The target is an HTH luxR-type domain-containing protein from Actinomycetes.

Target sequence: MTTAPDALGHSPHTDEPPVARVYQKPALSAREIEVLRHWLRGDSKLAVAADLHIALGTVNTHLTRIREKYALVGRDASTKTTLLVRALQDGIITIAEL

Starting nanobody, numbered sequentially along the chain like the target: QVQLVESGGGLVQAGGSLRLSCAASGYTVSDYPTGWFRQAPGKEREGVAAMSTRLGKLLYADSVKGRFTISRDKGKNTVYLQMDSLKPEDTATYYCAADLDPVGYNGYNQWGQGTQVTVSS

Computed backbone of the complex, before any changes:
């Protein structure tokens, strides 16, 4: 087998959370996932509205409902930062896409 | 020791009503997020209703909004789910859950054993 760990003592993933952590997932609609992905990739809300052919107020309504659906399963998403964390945890978006 | 004990499930005809109870011990229900989940055979567990301390409001799944009402009785340390206008698709095992470790808000970590609700057409 491999001899010993290198002299730096590095072991892969020793400080990372287990990949298999199970989260209670919110019941997001396909449209809500679409809005969330566009919002998190750095687009303005106006750009999201234009890309999806909906009103700006409708974008805000979807984001509010998304946050409520996360809170329903005990996972705070009240800021853009926490919402991004939830989307990453759930595989809705990947770091490569940001 | 934390315990959550559900009761009030049973068989009911479509259009009927049931009231579920979740008797909590080992913590005070007003101090921590507490809510209801359900799971039908072959389906993923889904959130139904919750009292969100973070948002300061009551939350419901779209499928039950307007038909179900979550409430609590602080004197009995009990959370209720009033279920009206029941449909066959509401058939599931219903679980009470609480988040007694809110660091990171990563979901509910205390669970009852569940109570069966069966809605016949």
């Amino acid at each position: 087998m491999t001899t010993a760990p290198d002299a730096l003592g590095h072991s892969p993933h020793t400080d990372e959370p287990p990949v298999a952590r199970v989260y209670q997932k919110p019941a997001l609609s396909a449209r809500e996932i679409e809005v969330l992905r566009h919002w998190l990739r750095g687009d303005s809300k106006l750009a999201v509205a234009a890309d999806l052919h909906i009103a700006l107020g409708t974008v805000n309504t979807h984001l509010t409902r998304i946050r409520e659906k996360y809170a329903l399963v005990g996972r705070d998403a009240s800021t853009k930062t926490t919402l991004l964390v939830r989307a990453l945890q759930d595989g809705i978006i990947t770091i490569a896409e940001l | 020791q934390v315990q959550l004990v559900e009761s009030g499930g049973g068989l009911v005809q479509a259009g009927g009503s049931l009231r579920l109870s979740c008797a909590a011990s080992g913590y005070t229900v007003s101090d921590y997020p507490t809510g209801w989940f359900r799971q039908a055979p072959g389906k993923e567990r889904e959130g139904v209703a919750a009292m969100s301390t973070r948002l300061g409001k009551l939350l419901y799944a779209d499928s039950v909004k307007g038909r179900f009402t979550i409430s609590r009785d602080k004197g009995k340390n009990t959370v209720y789910l009033q279920m009206d206008s029941l449909k066959p698709e509401d058939t599931a095992t219903y679980y009470c859950a609480a988040d007694l470790d809110p660091v990171g808000y990563n979901g509910y970590n205390q669970w009852g054993q569940g109570t069966q609700v069966t809605v016949s057409s």

Every structure and outcome here is computed, and none rests on a binding measurement.

Q: The starting nanobody is the incumbent, the design against which a step is judged. Its K57 forms a salt bridge with target E68, G107 makes a backbone-to-backbone hydrogen bond with target G74, and Y108 lies against target V73 and G74 while its backbone bonds to Q24. What happens with K57W, G107V and Y108L together?

A: Predicted affinity falls sharply, and the calculation finds no reliable placement for the nanobody. A charge pair and an aromatic ring are lost while a glycine gains a branched side chain. Any of these could be responsible.

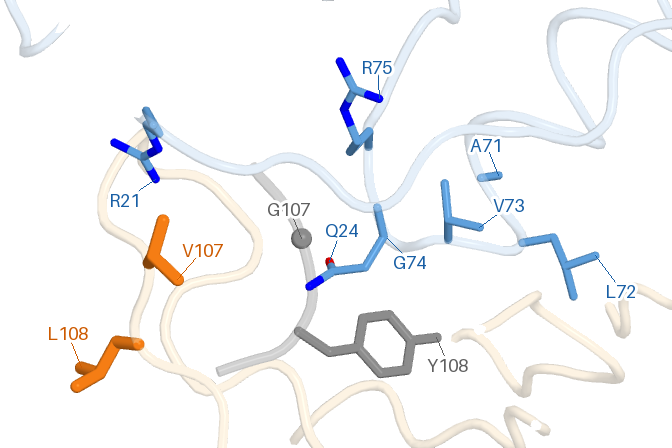
G107V and Y108L overlaid on the incumbent's pose near target Q24, V73 and G74, with old side chains gray, new ones orange and target residues blue. Each close-up shows one of several predicted models, with close polar atoms joined by dashes; the description keeps to bonds found in a majority of the models.

Q: Binder Y105, in CDR3, rests against target R75 and D76, and its backbone accepts a hydrogen bond from R86. How does Y105P fare?

A: It is predicted to bind more weakly. Proline keeps the bond to R86 but gives up the tyrosine's other contacts. Binder G104 and N106 lose their own bonds to R86, and binder Y60 loses its backbone bond to target R65. The rigid proline probably reshapes the loop.

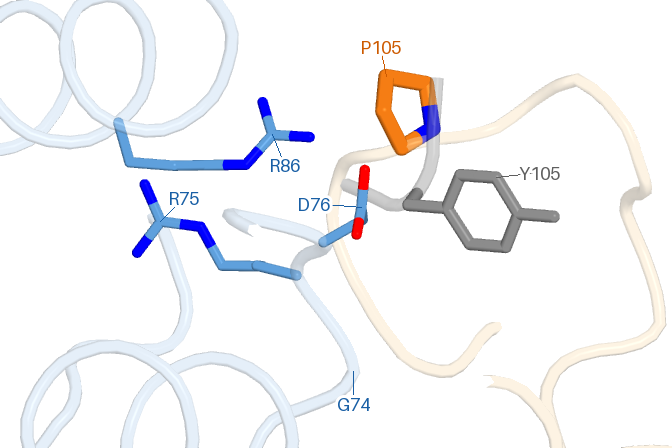
Y105P beside target R75, D76 and R86.

Q: Binder L59, in CDR2, sits against E68, A71 and L72 on a target helix. What does L59F do?

A: The calculation strongly disfavors it and yields no dependable pose. Both side chains are hydrophobic, so shape is the likely issue: a broad, flat ring may not fit where leucine does.

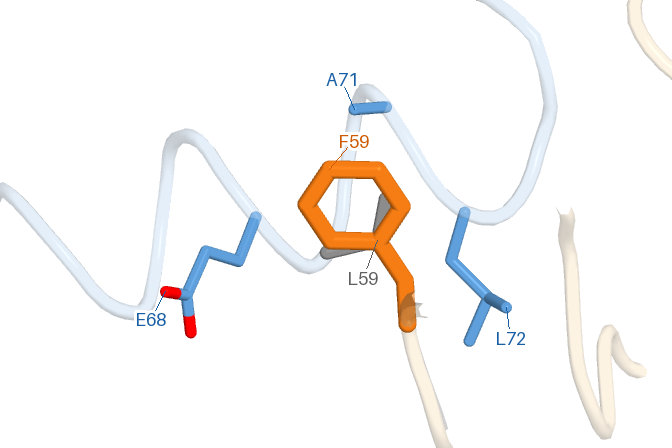
L59F overlaid on the incumbent's pose at target E68, A71 and L72.

Q: Binder K57 both touches target E68 and pairs with its charge. What follows from K57Y on its own?

A: Predicted affinity drops a long way, and the binding mode becomes uncertain. Tyrosine cannot form the salt bridge, and its ring may be hard to accommodate in place of a slender, flexible lysine.

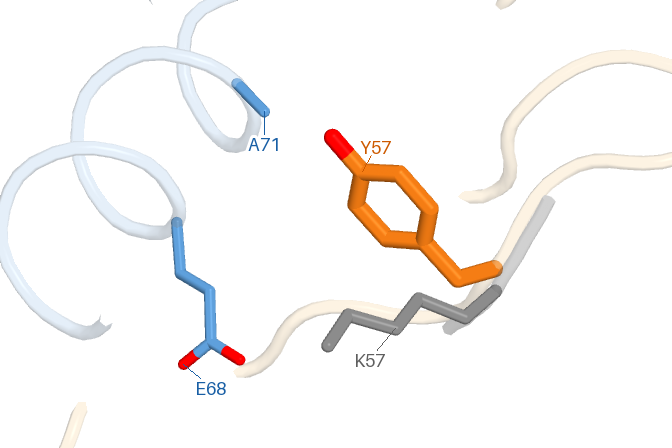
K57Y overlaid on the incumbent's pose near target E68 and A71.

Q: Binder A50 touches target L72. Binder N106 lies against target Y23 and hydrogen-bonds to R86 and Q89, while binder Y108 covers target V73 and G74. How do A50Y, N106R and Y108R fare together?

A: This variant is predicted to bind far more weakly, with no trustworthy pose. The new arginines may be repelled by a surface that already carries R21, R75 and R86, or tyrosine may overfill alanine's space. The step cannot separate these explanations.

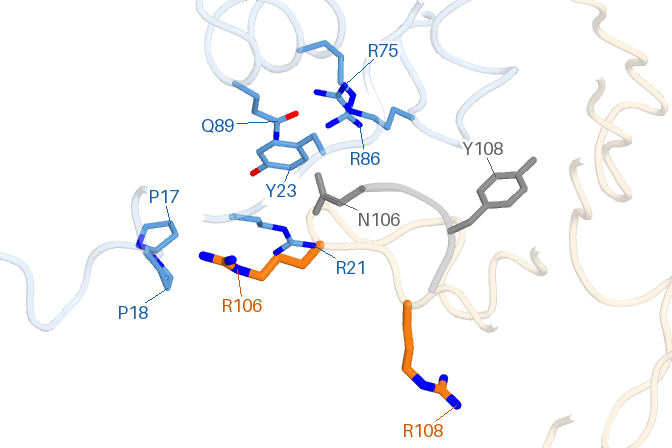
N106R and Y108R overlaid on the incumbent's pose near target R21, Y23, R75 and R86.

Q: In CDR2, A50 meets target L72, S52 grazes target A71, and L55 rests against that same alanine. What comes of A50K, S52G and L55I?

A: Predicted affinity falls. Binder K50 keeps the L72 contact and adds a hydrogen bond to the backbone of target A71, but neither G52 nor I55 holds a steady contact. Binder R54 also loses its salt bridge with target D76, and K57 no longer lies against E68. One new bond apparently cannot repay a looser CDR2.

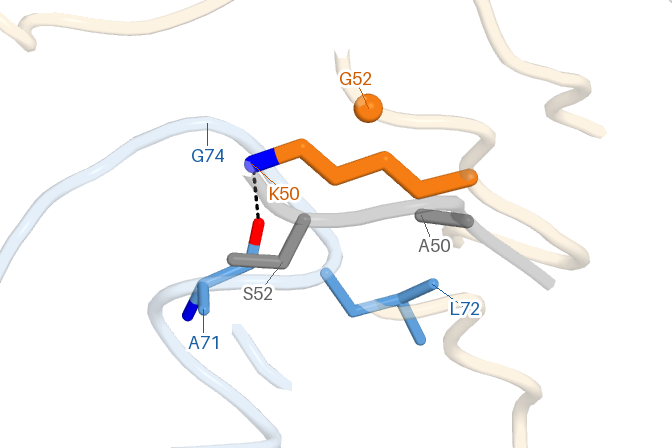
A50K and S52G near target A71, L72 and G74.

Q: Binder R54 forms a salt bridge with target D76, L59 lies on the target helix at E68, A71 and L72, and Y105 contacts target R75, D76 and R86. What is the effect of R54Y, L59A and Y105K?

A: The combination is heavily disfavored by the calculation, which settles on no clear pose. It removes a charge pair, shrinks a hydrophobic contact and brings a lysine near target arginines. Each is a plausible cost, but none is tested alone.

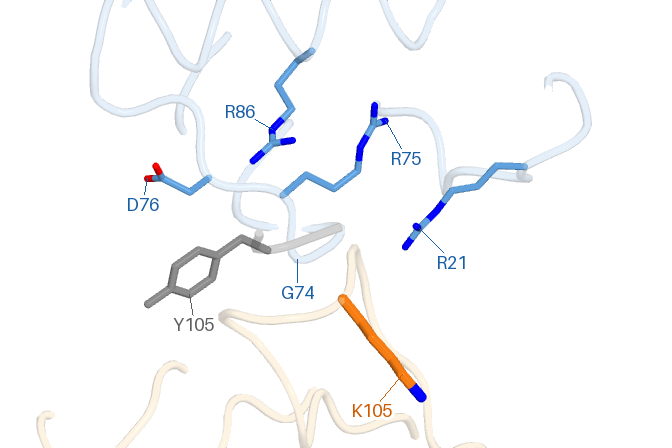
Y105K overlaid on the incumbent's pose near target R75, D76 and R86.

Q: The backbones of binder G104 and Y105 bond to target R86, and that of G107 to target G74. The Y105 ring also meets target R75 and D76. What do G104Y, Y105E and G107L do?

A: Predicted affinity falls steeply, and no reliable pose emerges. Backbone bonds depend on loop shape, which replacing two glycines could alter. Glutamate might also be repelled by target D76. The blame cannot be assigned to any one change.

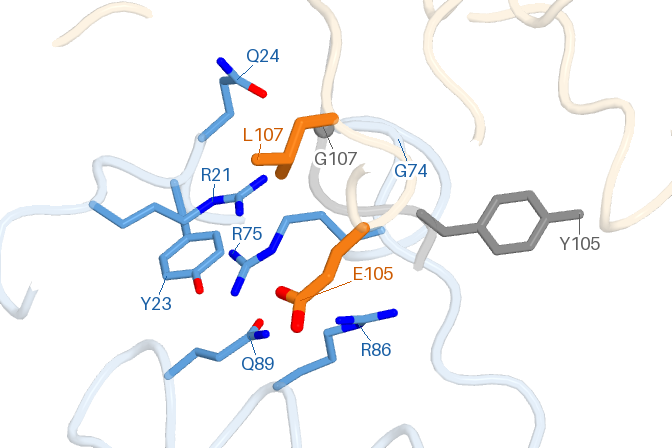
Y105E and G107L overlaid on the incumbent's pose near target G74, R75 and R86.

Q: Binder N106 touches target Y23 and hydrogen-bonds to R86 and Q89. How does N106D, similar in size but negatively charged, compare?

A: It is predicted to bind much more weakly. The aspartate forms a salt bridge with target R21 and gives up all of asparagine's partners. Binder G104 and Y60 lose their backbone bonds to the target, and K57 its close fit against E68. Aspartate lacks the amide's hydrogen-bond donor, and its charge may draw the loop out of position. A new salt bridge is no guarantee of a gain.

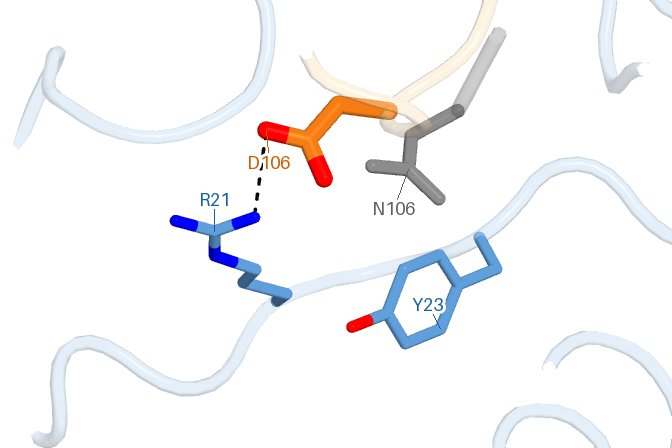
N106D near target R21 and Y23, with the incumbent overlaid on the new pose.

Q: Binder S52 only brushes target A71, while G104 and G107 make backbone bonds to target R86 and G74. What results from S52W, G104M and G107Y?

A: The calculation disfavors the set. Binder W52 gains contacts with target A71, G74 and D76, but binder R54, L55 and K57 lose their snug contacts with the target, perhaps because tryptophan props CDR2 away. M104 loses the R86 bond and only skims target D76. Y107 keeps the G74 bond, so that bond does not strictly require glycine.

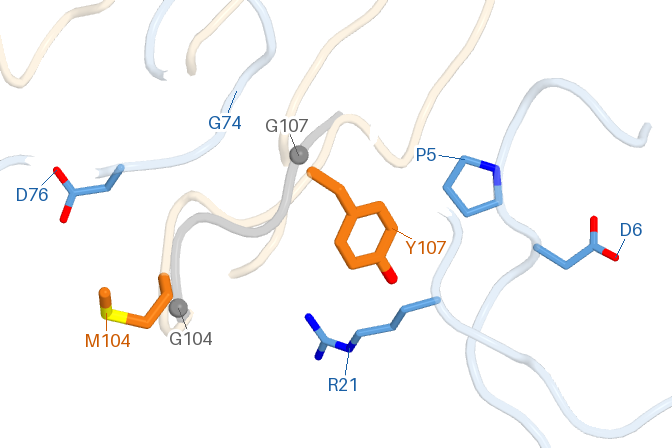
G107Y and G104M near target R21, G74 and D76, with the incumbent overlaid on the new pose.

Q: Binder Y105, N106 and G107 together engage target Y23, G74, R75, D76, R86 and Q89. What happens with Y105G, N106G and G107P?

A: Predicted affinity is far lower. The two new glycines make only glancing contact, and P107 moves against target Y23 without the G74 bond. Binder G104 and Y60 lose their backbone bonds too, and K57 its fit against target E68. Proline has no backbone NH to donate and glycine has no side chain, so the loop probably loses both shape and grip.

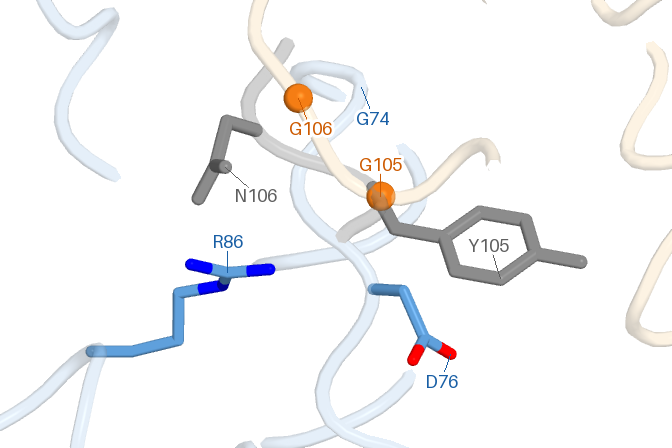
N106G and Y105G near target G74, D76 and R86, with the incumbent overlaid on the new pose.

Q: Binder D99, in CDR3, makes only faint contact with target G74. What does D99Q do?

A: Predicted affinity rises. Glutamine settles against G74 and hydrogen-bonds to its backbone. It is one carbon longer than aspartate and has an amide donor, which probably lets it reach and satisfy the exposed carbonyl. D99Q is carried forward in the new incumbent.

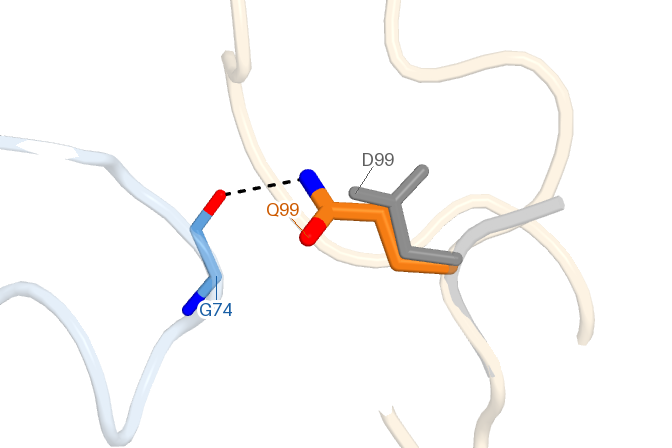
D99Q beside target G74, with the previous design overlaid on the new pose.

Q: In this incumbent, L55 touches target E68 and A71, L59 touches those two and L72, and Y105 meets target D76 and bonds to R86. How do L55V, L59V and Y105W fare?

A: The variant is strongly disfavored by the calculation and has no dependable pose. The shorter valines may fall short of the target helix, or tryptophan may crowd CDR3. Keeping each residue's chemical class is evidently not enough.

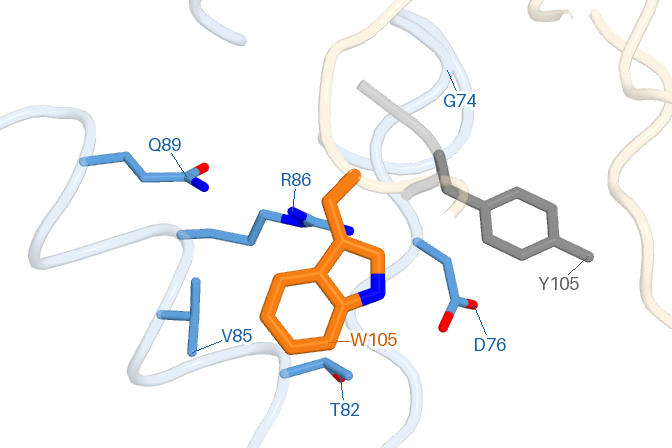
Y105W near target G74, D76, R86 and Q89.

Q: Binder Y108 lies over target V73 and G74. What is the effect of Y108N alone?

A: The nanobody is predicted to bind far more weakly, and its placement becomes uncertain. A small polar amide probably cannot replace the broad ring covering this nonpolar patch. The ring may also help support CDR3.

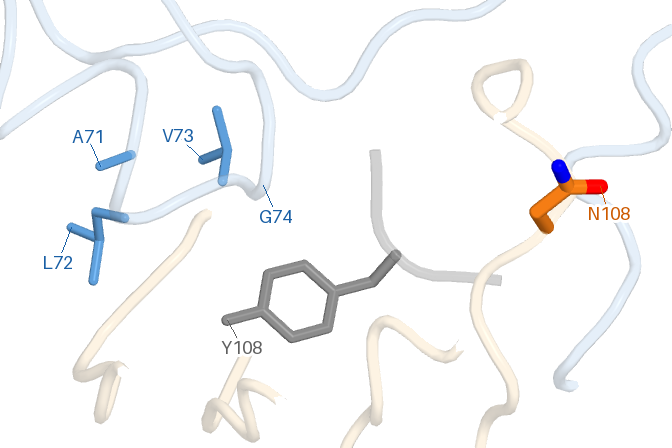
Y108N overlaid on the incumbent's pose near target V73 and G74.

Q: Binder Q99 touches target G74 and hydrogen-bonds to its backbone. What comes of Q99M?

A: Predicted affinity falls. Methionine still touches G74 but makes no hydrogen bond there. Binder G104 also loses its bond to target R86, and N106 its bonds to R86 and Q89. Since methionine has similar reach, glutamine's amide appears to be what matters, perhaps by steadying the whole loop.

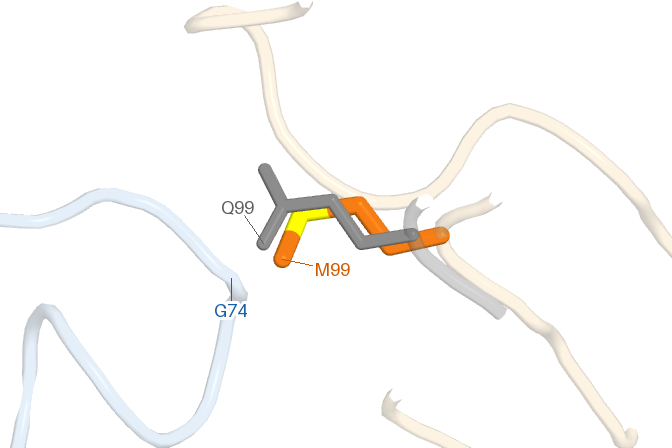
Q99M beside target G74.

Q: Binder S52 grazes target A71, K57 pairs with target E68, and L59 rests on E68, A71 and L72. What do S52A, K57E and L59N do together?

A: The result is predicted to bind more weakly. Binder E57 finds a new salt bridge with target R67, N59 keeps only the L72 contact, and A52 has no steady partner. Binder R54 and L55 lose their close contacts as well. The substitute charge pair may explain why a pose survives here and not with K57Y, but CDR2 seems less well seated.

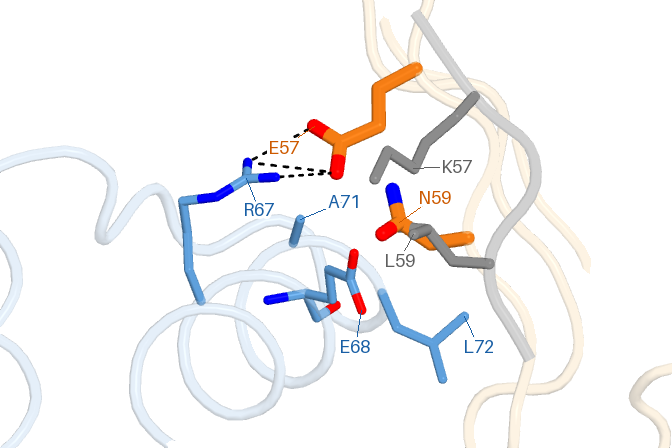
L59N and K57E near target R67, E68, A71 and L72.

Q: Binder G104 accepts a backbone hydrogen bond from target R86. What does G104Y do on its own?

A: Predicted affinity is essentially unchanged, and the incumbent stays. The backbone bond survives and the ring adds no contact, so it presumably points away from the target. This suggests that the earlier loss with G104Y, Y105E and G107L owed more to the other two changes, although that design lacked Q99.

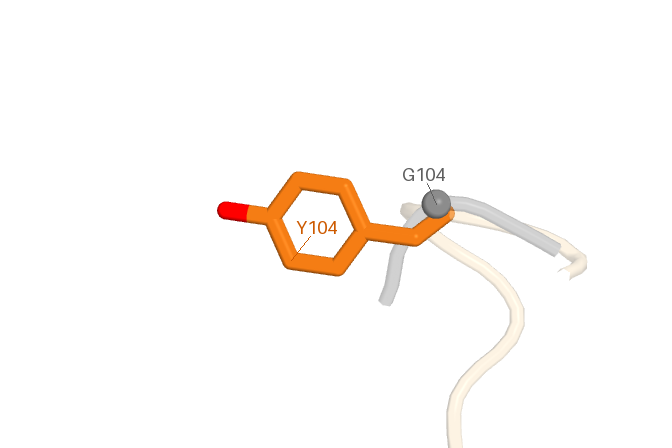
G104Y, with no target residue close enough to be drawn.

Q: Binder R54 lies against target D76, forms a salt bridge with it and hydrogen-bonds to S78. Neither P33 in CDR1 nor D101 in CDR3 has a steady target contact. What follows from P33N, R54K and D101N?

A: The calculation favors this set, and it becomes the incumbent. Binder K54 still touches D76 but has neither the salt bridge nor the S78 bond, and the two asparagines make no steady contact. The contacts do not explain the gain. Altered loop flexibility or charge could contribute, but no single change can be credited.

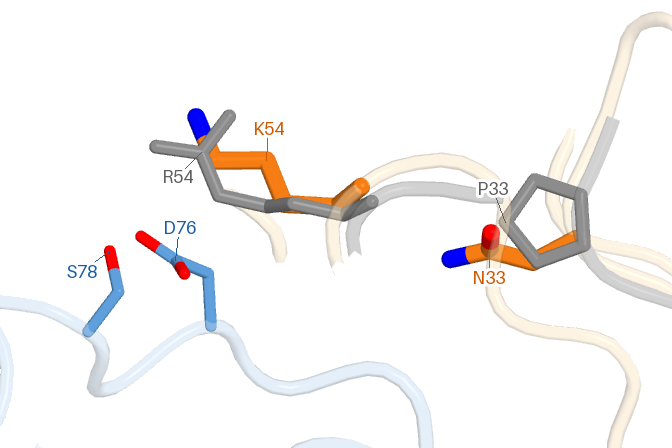
R54K and P33N, shown with target D76 and S78.

The best design overall carries P33N, R54K, D99Q and D101N. It is predicted to bind far more tightly than the starting nanobody, and its interface is modelled with confidence.

Final sequence: QVQLVESGGGLVQAGGSLRLSCAASGYTVSDYNTGWFRQAPGKEREGVAAMSTKLGKLLYADSVKGRFTISRDKGKNTVYLQMDSLKPEDTATYYCAAQLNPVGYNGYNQWGQGTQVTVSS

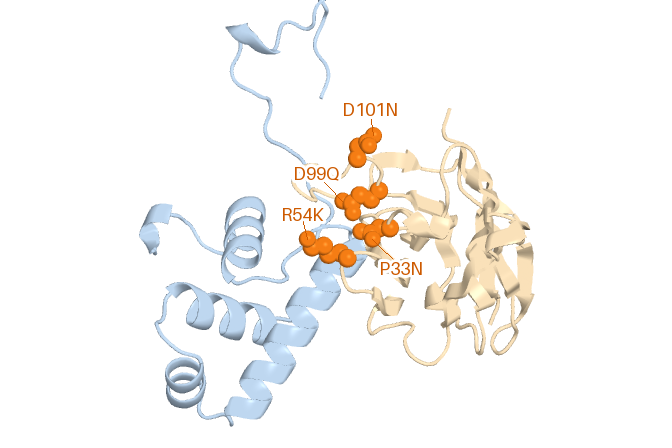
The final complex, with the target pale blue, the binder pale orange and the side chains that differ from the start as orange spheres.

Along the target helix bearing R65 to V73, the predictions favor a close fit with complementary charges: leucine at binder position 59 against A71 and L72, and lysine at 57 opposite E68. Aromatic rings at either position are strongly disfavored. Binder A50 and L55 complete this patch. The framework, never varied here, contributes too: binder D62 pairs with target R65 and K69, Y60 bonds to target R65, and F37 and W111 meet target Q24.

On the neighboring target loops, the predictions favor hydrogen bonds and aromatic cover from CDR3. That means glutamine at binder position 99 for the backbone of target G74, neutral asparagine at 106 for R86 and Q89, tyrosine at 105 against D76, and tyrosine at 108 over V73 and G74. Position 104 can take a tyrosine, and position 54 can do without its salt bridge, at least alongside P33N and D101N. The calculations argue against proline at 105, a negative charge at 106, a small polar residue at 108, and changes that gain one contact while unseating the surrounding loop.